# Changes to an antibody Fv against universal stress protein

The target is a universal stress protein, with sequence: MGYRNVIVGTDGSETAELAVRHAAHLALAFGARLTIVTAFAPQPAAPTDIAEVPEDLKWRITDSAAADERAESAQRIAKELGVKDVRRRTSSGDPAAAIIDVAEDTGGDLIVVGSKGMASPSRFVLGSVPNKVSHHTPCDVMIVHTAS

The starting Fv, with heavy (H:) and light (L:) chains each numbered sequentially, is: VH: DVQLQESGPSLVKPSQTLSLTCSVTGDFSRIGKWSWIRKFPGNRLEYMGYVASSDDTSYNPSLKSRISITRDTSKNQYYLDLNSVTTEDTATYYCANNLRGYWGQGTLVTVSA VL: DIVLTQSPATLSVTPGNSVSLSCRASQSVHENLHWYQQKSHESPRLLIKYADERLSGIPSRFSGSGSGTDFTLSINSVETEDFGMYFCQQSLYQPQTFGGGTKLEIK

Folding the sequences together gives this model.
Amino acid sequence: MGYRNVIVGTDGSETAELAVRHAAHLALAFGARLTIVTAFAPQPAAPTDIAEVPEDLKWRITDSAAADERAESAQRIAKELGVKDVRRRTSSGDPAAAIIDVAEDTGGDLIVVGSKGMASPSRFVLGSVPNKVSHHTPCDVMIVHTAS
Amino acid sequence: DVQLQESGPSLVKPSQTLSLTCSVTGDFSRIGKWSWIRKFPGNRLEYMGYVASSDDTSYNPSLKSRISITRDTSKNQYYLDLNSVTTEDTATYYCANNLRGYWGQGTLVTVSA
Amino acid sequence: DIVLTQSPATLSVTPGNSVSLSCRASQSVHENLHWYQQKSHESPRLLIKYADERLSGIPSRFSGSGSGTDFTLSINSVETEDFGMYFCQQSLYQPQTFGGGTKLEIK
Repeated sequence: MGYRNVIVGTDGSETAELAVRHAAHLALAFGARLTIVTAFAPQPAAPTDIAEVPEDLKWRITDSAAADERAESAQRIAKELGVKDVRRRTSSGDPAAAIIDVAEDTGGDLIVVGSKGMASPSRFVLGSVPNKVSHHTPCDVMIVHTAS
Repeated sequence: DVQLQESGPSLVKPSQTLSLTCSVTGDFSRIGKWSWIRKFPGNRLEYMGYVASSDDTSYNPSLKSRISITRDTSKNQYYLDLNSVTTEDTATYYCANNLRGYWGQGTLVTVSA
Repeated sequence: DIVLTQSPATLSVTPGNSVSLSCRASQSVHENLHWYQQKSHESPRLLIKYADERLSGIPSRFSGSGSGTDFTLSINSVETEDFGMYFCQQSLYQPQTFGGGTKLEIK
């Protein structure tokens, strides 16, 4: 029977885009819906330090409008790849919570997350999002290696 | 197919705890937000809160000191406890997975001396 | 809390005519706006989720549109079975909130 609603998160980064493209190919293969999730902060922190914000903390400086724009950009990419049913959702909180909330609200049956965060010598250390999702998910999870 | 059914008392005295059970049948019990929603006289709906499949809860701040929502996955049930009720808590109580479109039939609970 | 203001409070219509029901949010909820129908002595029935996604089994004469703060439920060629209460609900911000409802009644 296969999957019917594939969930993927994005923060607008290039590594998140790789996960979106992979999820889009899965959605195409199963004839599934692709639901794209972006997290935001209800009270975003001021971005006074514009240097490097860690990937797992980007949501803290993201308002709901910026999150929706990122989800819309990812939606266009998936549609260009040929996915016919692409939805976008924004949800408050950290990215793992947002992904899980959307999966619960929409009946997602596969969550796709990237593995990016392997800057250490250990090649098998998961970033915070795939680690949190795999521990709390109500459905199947696929972790995609997002090396560039 | 999924069905939800509320059970519990129809009459509760002021200052007591209102306790309701929602029984869920069907094959989706692992995914979703399992909610309690009430309808007051005059057709006003209030979202009371939920318990999620992850056991995370979210409660309406207007109720947060009085409300508890819990679940028992072995029985496919989840529960509402509302402490220290007053006559203003008289309402029809629904259990629901409202964004999946599943609602119980509702149970009228009257709070009266 | 996000306030959802529904208008009109009551809408009288002759069967066969089309109507539009309005829901305005006090701040943007993007597409996280859902529509329910509730007839007397029945539970609410989800018609439209995420602004425009009609649920399976809901007649095609029901449609939703809008985003941000302004949302519309349209009913083309109202049938006698459509009379009742209609509520909007937002799910983006906690606590989730409902509008005050629009009563659709026969003219």

Every structure and every effect on binding described here comes from computation, not experiment.

## Trial 1: H:I31V

The binder with H:I31V is predicted to bind comparably to the starting design. In CDR-H1, the isoleucine rests against target residues E104, G107, P138 and C139 (target residues carry no prefix). The shorter valine reaches only E104, so the other contacts seem to contribute little. The starting design remains the template, the best design so far.

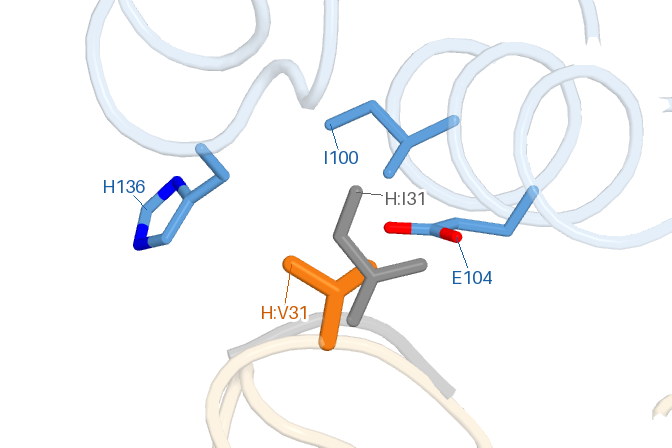
H:I31V near target I100, E104 and H136, with the old binder laid onto the new pose, the old side chain gray, the new one orange and target residues blue. Dashes in these pictures mark polar contacts in a single prediction; the text counts only contacts that most of the models share.

## Trial 2: L:N32F and L:Y50Q

The variant assessed here carries L:N32F and L:Y50Q, and its predicted binding is far weaker than the template's. Beforehand, L:N32 in CDR-L1 grazes T90, while L:Y50 in CDR-L2 lies against R89 and T106. The variant cannot be placed reliably on the target, so its contacts are unknown. Crowding by phenylalanine or loss of the tyrosine ring could be responsible. Neither change is kept.

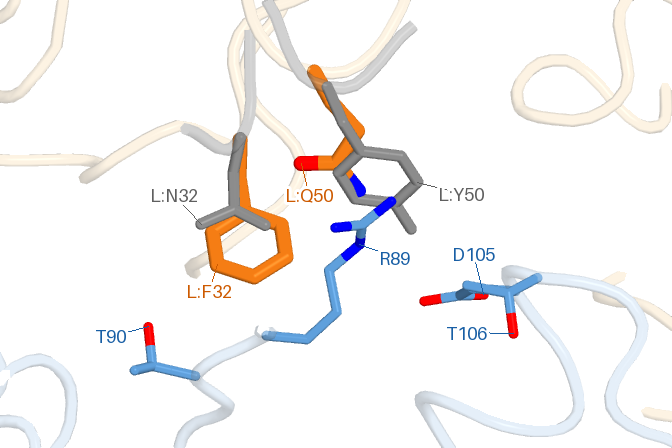
L:Y50Q and L:N32F with target R89, T90, D105 and T106.

## Trial 3: H:K33R and L:S91T

Together, H:K33R and L:S91T boost predicted binding. In CDR-H1, the lysine forms a salt bridge with D105; arginine, with its broader charged group, bridges both D101 and D105. Position L:91 in CDR-L3 has no stable target contact either way, so arginine is the likelier contributor, though it is not tested alone.

Elsewhere, hydrogen bonds appear from the H:G32 backbone to E104 and from L:K49 to the D105 backbone. L:E31 trades its R88 salt bridge for contact with R89, and L:E53 loses its packing against R87. Both changes enter the template.

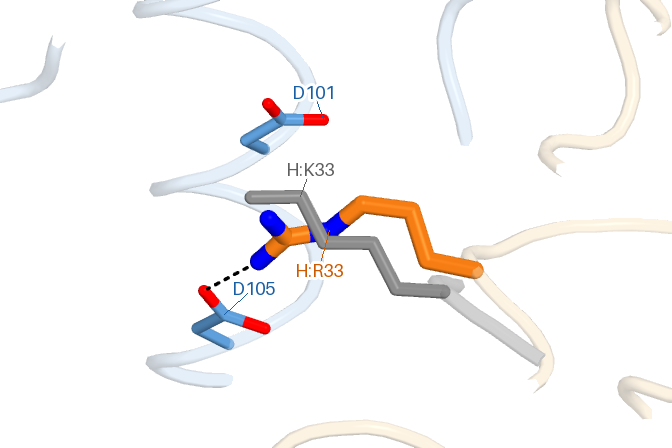
H:K33R with target D101 and D105, the old binder laid onto the new pose.

## Trial 4: H:I31L and H:R100F

Predicted affinity after H:I31L and H:R100F is reduced. H:I31 by now only brushes E104, and leucine finds no lasting contact. In CDR-H3, H:R100 also brushes E104, whereas phenylalanine presses against E104 and D105. The H:G32 hydrogen bond disappears, and L:E31 returns from R89 to R88. Replacing a positive charge with a nonpolar ring beside acidic residues plausibly costs more than the packing repays. Both changes are dropped.

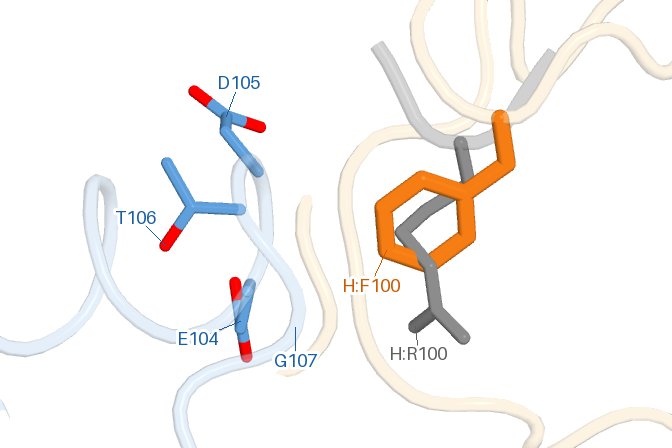
H:R100F with target E104, D105, T106 and G107.

## Trial 5: H:A52R

With H:A52R, the design is a stronger predicted binder than the template. The CDR-H2 alanine makes no consistent contact, but arginine reaches D101 and forms a salt bridge. H:R100 also gains a hydrogen bond to the E104 backbone. This single change suggests that the target's acidic helix welcomes more positive charge, and it is carried forward.

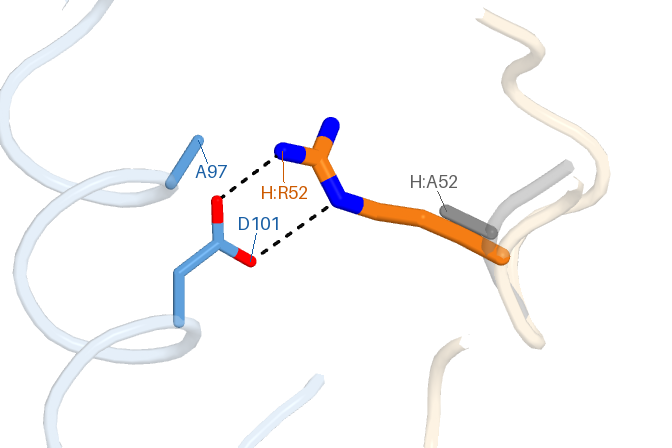
H:A52R with target A97 and D101.

## Trial 6: L:N32T and L:E53V

For the L:N32T and L:E53V variant, computed binding is weaker than the template's. Threonine skims T90 just as asparagine does. In CDR-L2, however, L:E53 forms salt bridges with the target's R33, R87 and R89, which valine hardly reaches. Leaving this basic cluster without the glutamate probably explains the decline. The template stands.

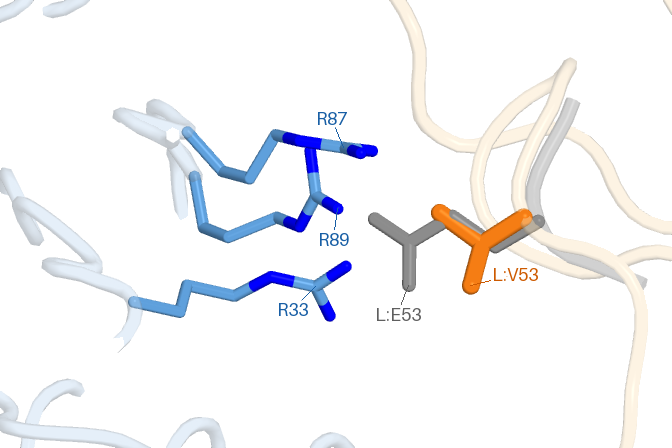
L:E53V with target R33, R87 and R89.

## Trial 7: H:I31V

On the current template, H:I31V leaves predicted binding essentially as it was. Isoleucine now has no persistent target contact, and valine only grazes E104, so little is at stake. The change is not kept.

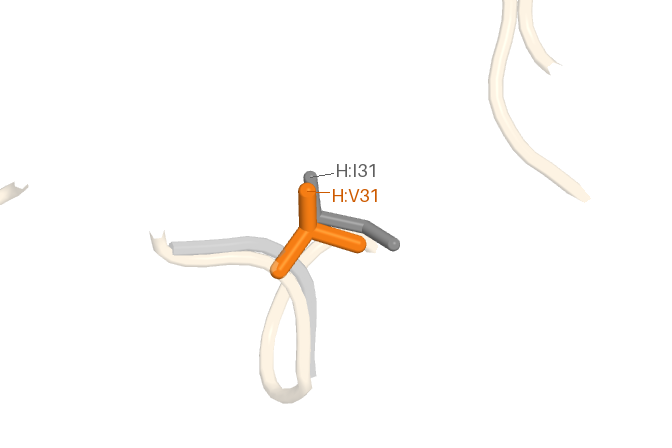
H:I31V, with no target residue close enough to be drawn.

## Trial 8: L:Y50D and L:E53Q

Expected affinity after L:Y50D and L:E53Q is lower. Aspartate gains a salt bridge with R89 but lacks the tyrosine's contact with T106. Glutamine hydrogen-bonds to target R33 and leans on R87, yet, being neutral, gives up the glutamate's salt bridges. Negative charge at L:50 apparently cannot replace the original arrangement, although the two effects are not separated. Neither change is retained.

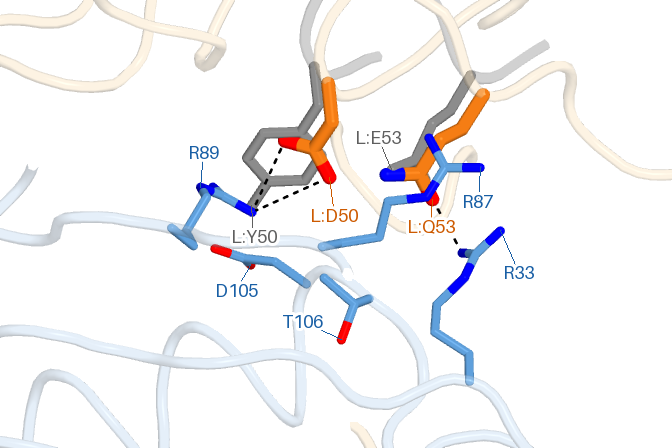
L:E53Q and L:Y50D with target R33, R87, R89, D105 and T106.

## Trial 9: H:R52A and L:H30F

The binder with H:R52A and L:H30F is comparable to the template in predicted strength. Alanine forfeits the D101 salt bridge, and the H:R100 hydrogen bond goes too. In CDR-L1, phenylalanine keeps the histidine's packing against S64 and D68 but loses its hydrogen bonds to S64. These losses do not explain the even outcome, especially given trial 5. The template keeps H:R52 and L:H30.

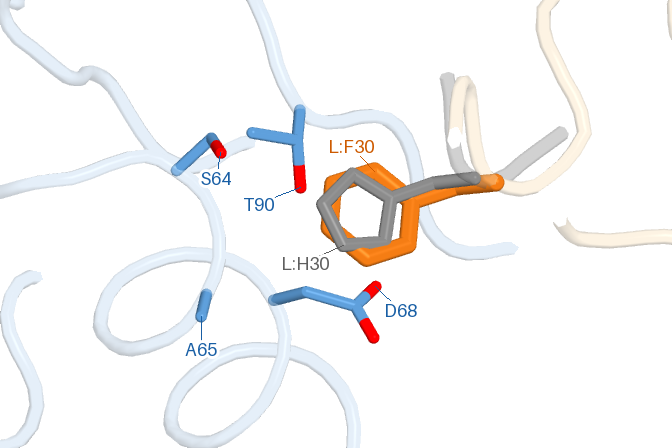
L:H30F with target S64, A65, D68 and T90.

## Trial 10: H:R30N and H:S54D

Here the variant carries H:R30N and H:S54D, and its modelled binding is on par with the template's. H:R30 in CDR-H1 hydrogen-bonds to the G108 backbone, while asparagine merely skims E104 and P138. In CDR-H2, aspartate sits more closely against H136 than serine does. The effects may cancel, or both may be small. Neither change is adopted.

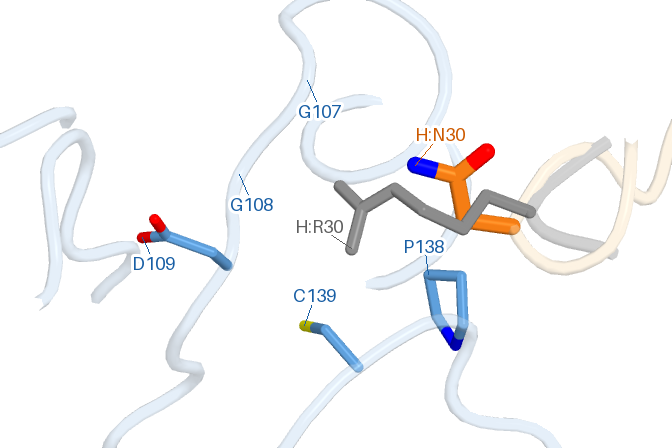
H:R30N with target G107, G108, D109, P138 and C139.

## Trial 11: H:R30K and H:L99Y

H:R30K and H:L99Y basically leave predicted binding where it was. Lysine also loses the G108 hydrogen bond, while tyrosine in CDR-H3 rests on D105 as leucine does. E104 loses its hydrogen bond from H:G32 and a salt bridge that H:R33 makes in the current template. These contacts seem dispensable, unless tyrosine compensates. The template is unchanged.

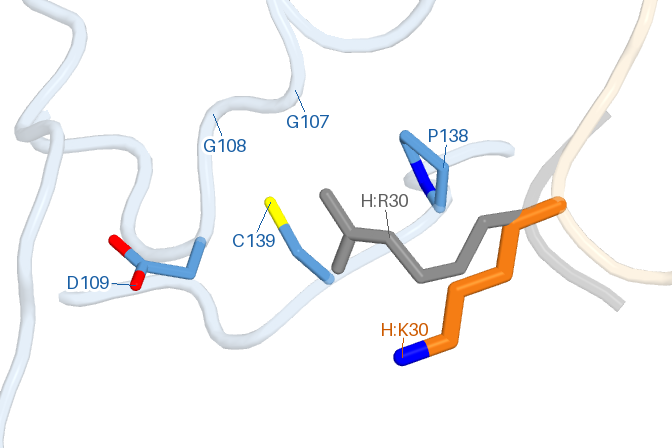
H:R30K with target G107, G108, D109, P138 and C139.

## Trial 12: H:G32S and H:R33L

Computed affinity after H:G32S and H:R33L is reduced. In CDR-H1, serine hydrogen-bonds to E104 in place of the glycine backbone. Leucine scarcely meets E104 and cannot reproduce the arginine's salt bridges with D101, E104 and D105. The lost charge pairing is the likely cause, and both changes are discarded.

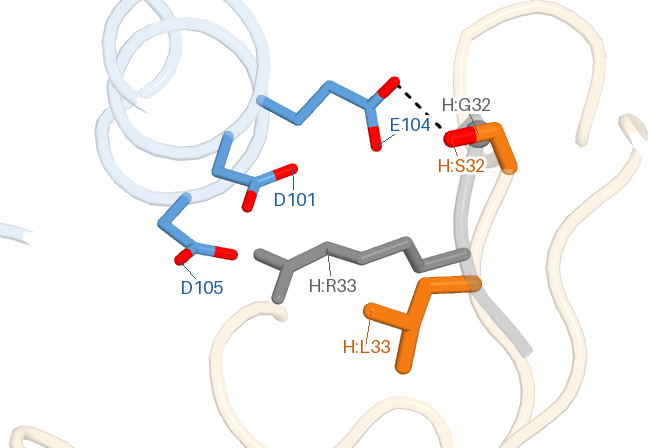
H:R33L and H:G32S with target D101, E104 and D105.

## Trial 13: H:R30V and H:R52N

With H:R30V and H:R52N, the design is a weaker predicted binder than the template. Valine loses the G108 hydrogen bond, and asparagine replaces the D101 salt bridge with glancing contact at D101 and E104. H:G32 and H:R33 lose their bonds to E104, as in trial 11. Since other replacements of H:R30 are tolerated, suspicion falls on H:R52N, though trial 9 removes that arginine without a net penalty. The template stays.

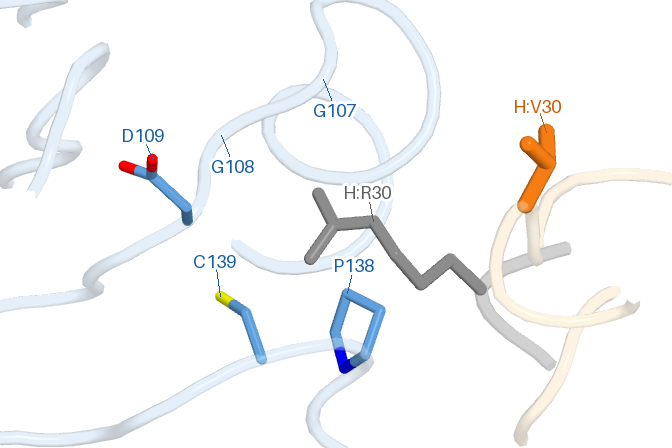
H:R30V with target G107, G108, D109, P138 and C139.

## Trial 14: H:G32S

Assessed alone, H:G32S gives predicted binding on par with the template's. Serine preserves the backbone hydrogen bond to E104 and adds one through its side chain, while L:D52 loses its salt bridge with R87. This neutral result points to H:R33L as the damaging change in trial 12. Glycine is retained.

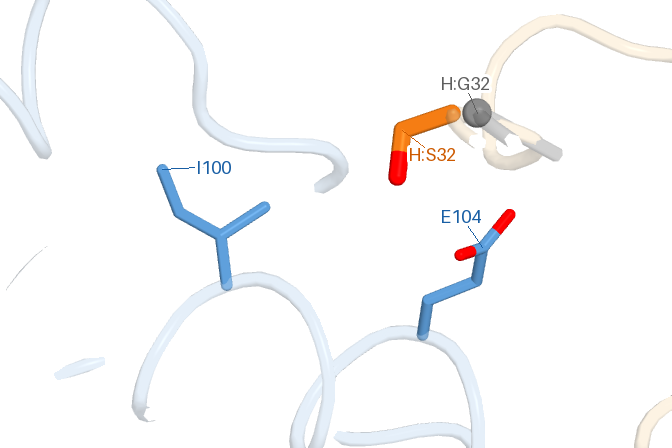
H:G32S with target I100 and E104.

## Trial 15: H:D56W and L:L92N

What H:D56W and L:L92N do is strengthen predicted binding. In CDR-H2, aspartate has no stable contact, whereas the large tryptophan ring lies against A97, K132 and H136. In CDR-L3, leucine rests on F40 and T90; asparagine keeps the F40 contact, hydrogen-bonds to S64 and T90, and pairs its backbone with that of S92.

Nearby, H:Y50 gains a hydrogen bond to D101, and H:R52 settles against I100. H:R33 shifts its packing from D101 to E104 while losing the E104 salt bridge, and L:H30 stops packing against S64. Added surface coverage and new hydrogen bonds may both help, but neither change is isolated. Both are kept.

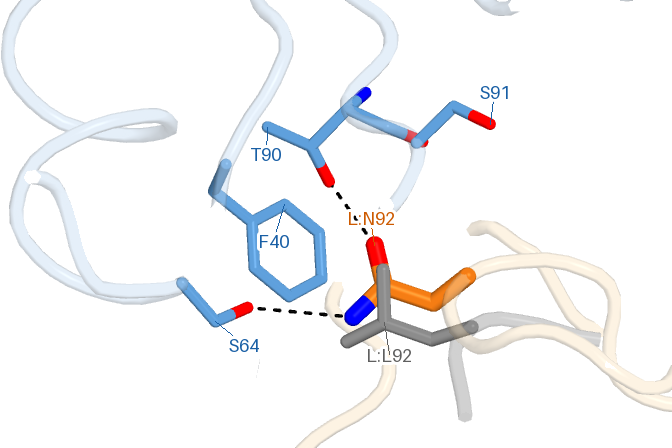
L:L92N with target F40, S64, T90 and S91.

## The resulting design

The best design combines H:K33R, H:A52R, H:D56W, L:S91T and L:L92N. It is predicted to bind far better than the starting Fv, and its interface is modelled with confidence.

Its sequence is: VH: DVQLQESGPSLVKPSQTLSLTCSVTGDFSRIGRWSWIRKFPGNRLEYMGYVRSSDWTSYNPSLKSRISITRDTSKNQYYLDLNSVTTEDTATYYCANNLRGYWGQGTLVTVSA VL: DIVLTQSPATLSVTPGNSVSLSCRASQSVHENLHWYQQKSHESPRLLIKYADERLSGIPSRFSGSGSGTDFTLSINSVETEDFGMYFCQQTNYQPQTFGGGTKLEIK

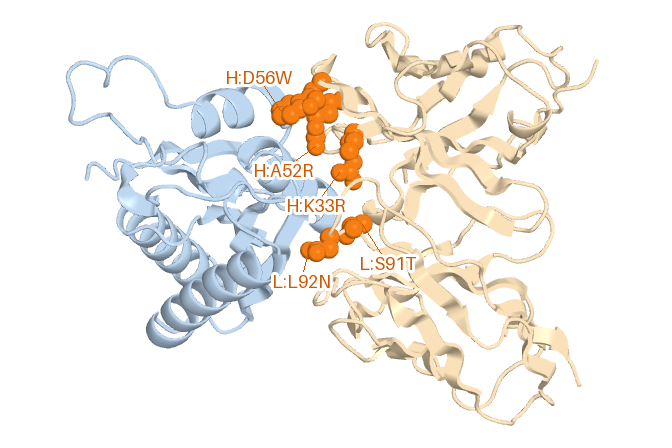
The whole final complex, with the target pale blue, the binder pale orange and side chains that differ from the start as orange spheres.

## What this target wants from a binder

The predictions favor matching two oppositely charged patches. The acidic helix bearing D101, E104 and D105 suits long, positive side chains: arginine at H:33 and H:52, and probably at H:100. The target's basic cluster of R33, R87 and R89 suits glutamate at L:53, with the L:50 tyrosine alongside on R89 and T106.

Around these anchors, the predictions favor a large aromatic at H:56, facing A97, K132 and H136, together with a hydrogen-bonding asparagine at L:92. Positions H:30, H:31 and H:32 appear more forgiving of modest changes.

They disfavor nonpolar replacements at H:33, H:100 and L:53, and above all phenylalanine at L:32 combined with glutamine at L:50. Since these warnings come from paired changes, they are firmer for the combinations than for any one residue.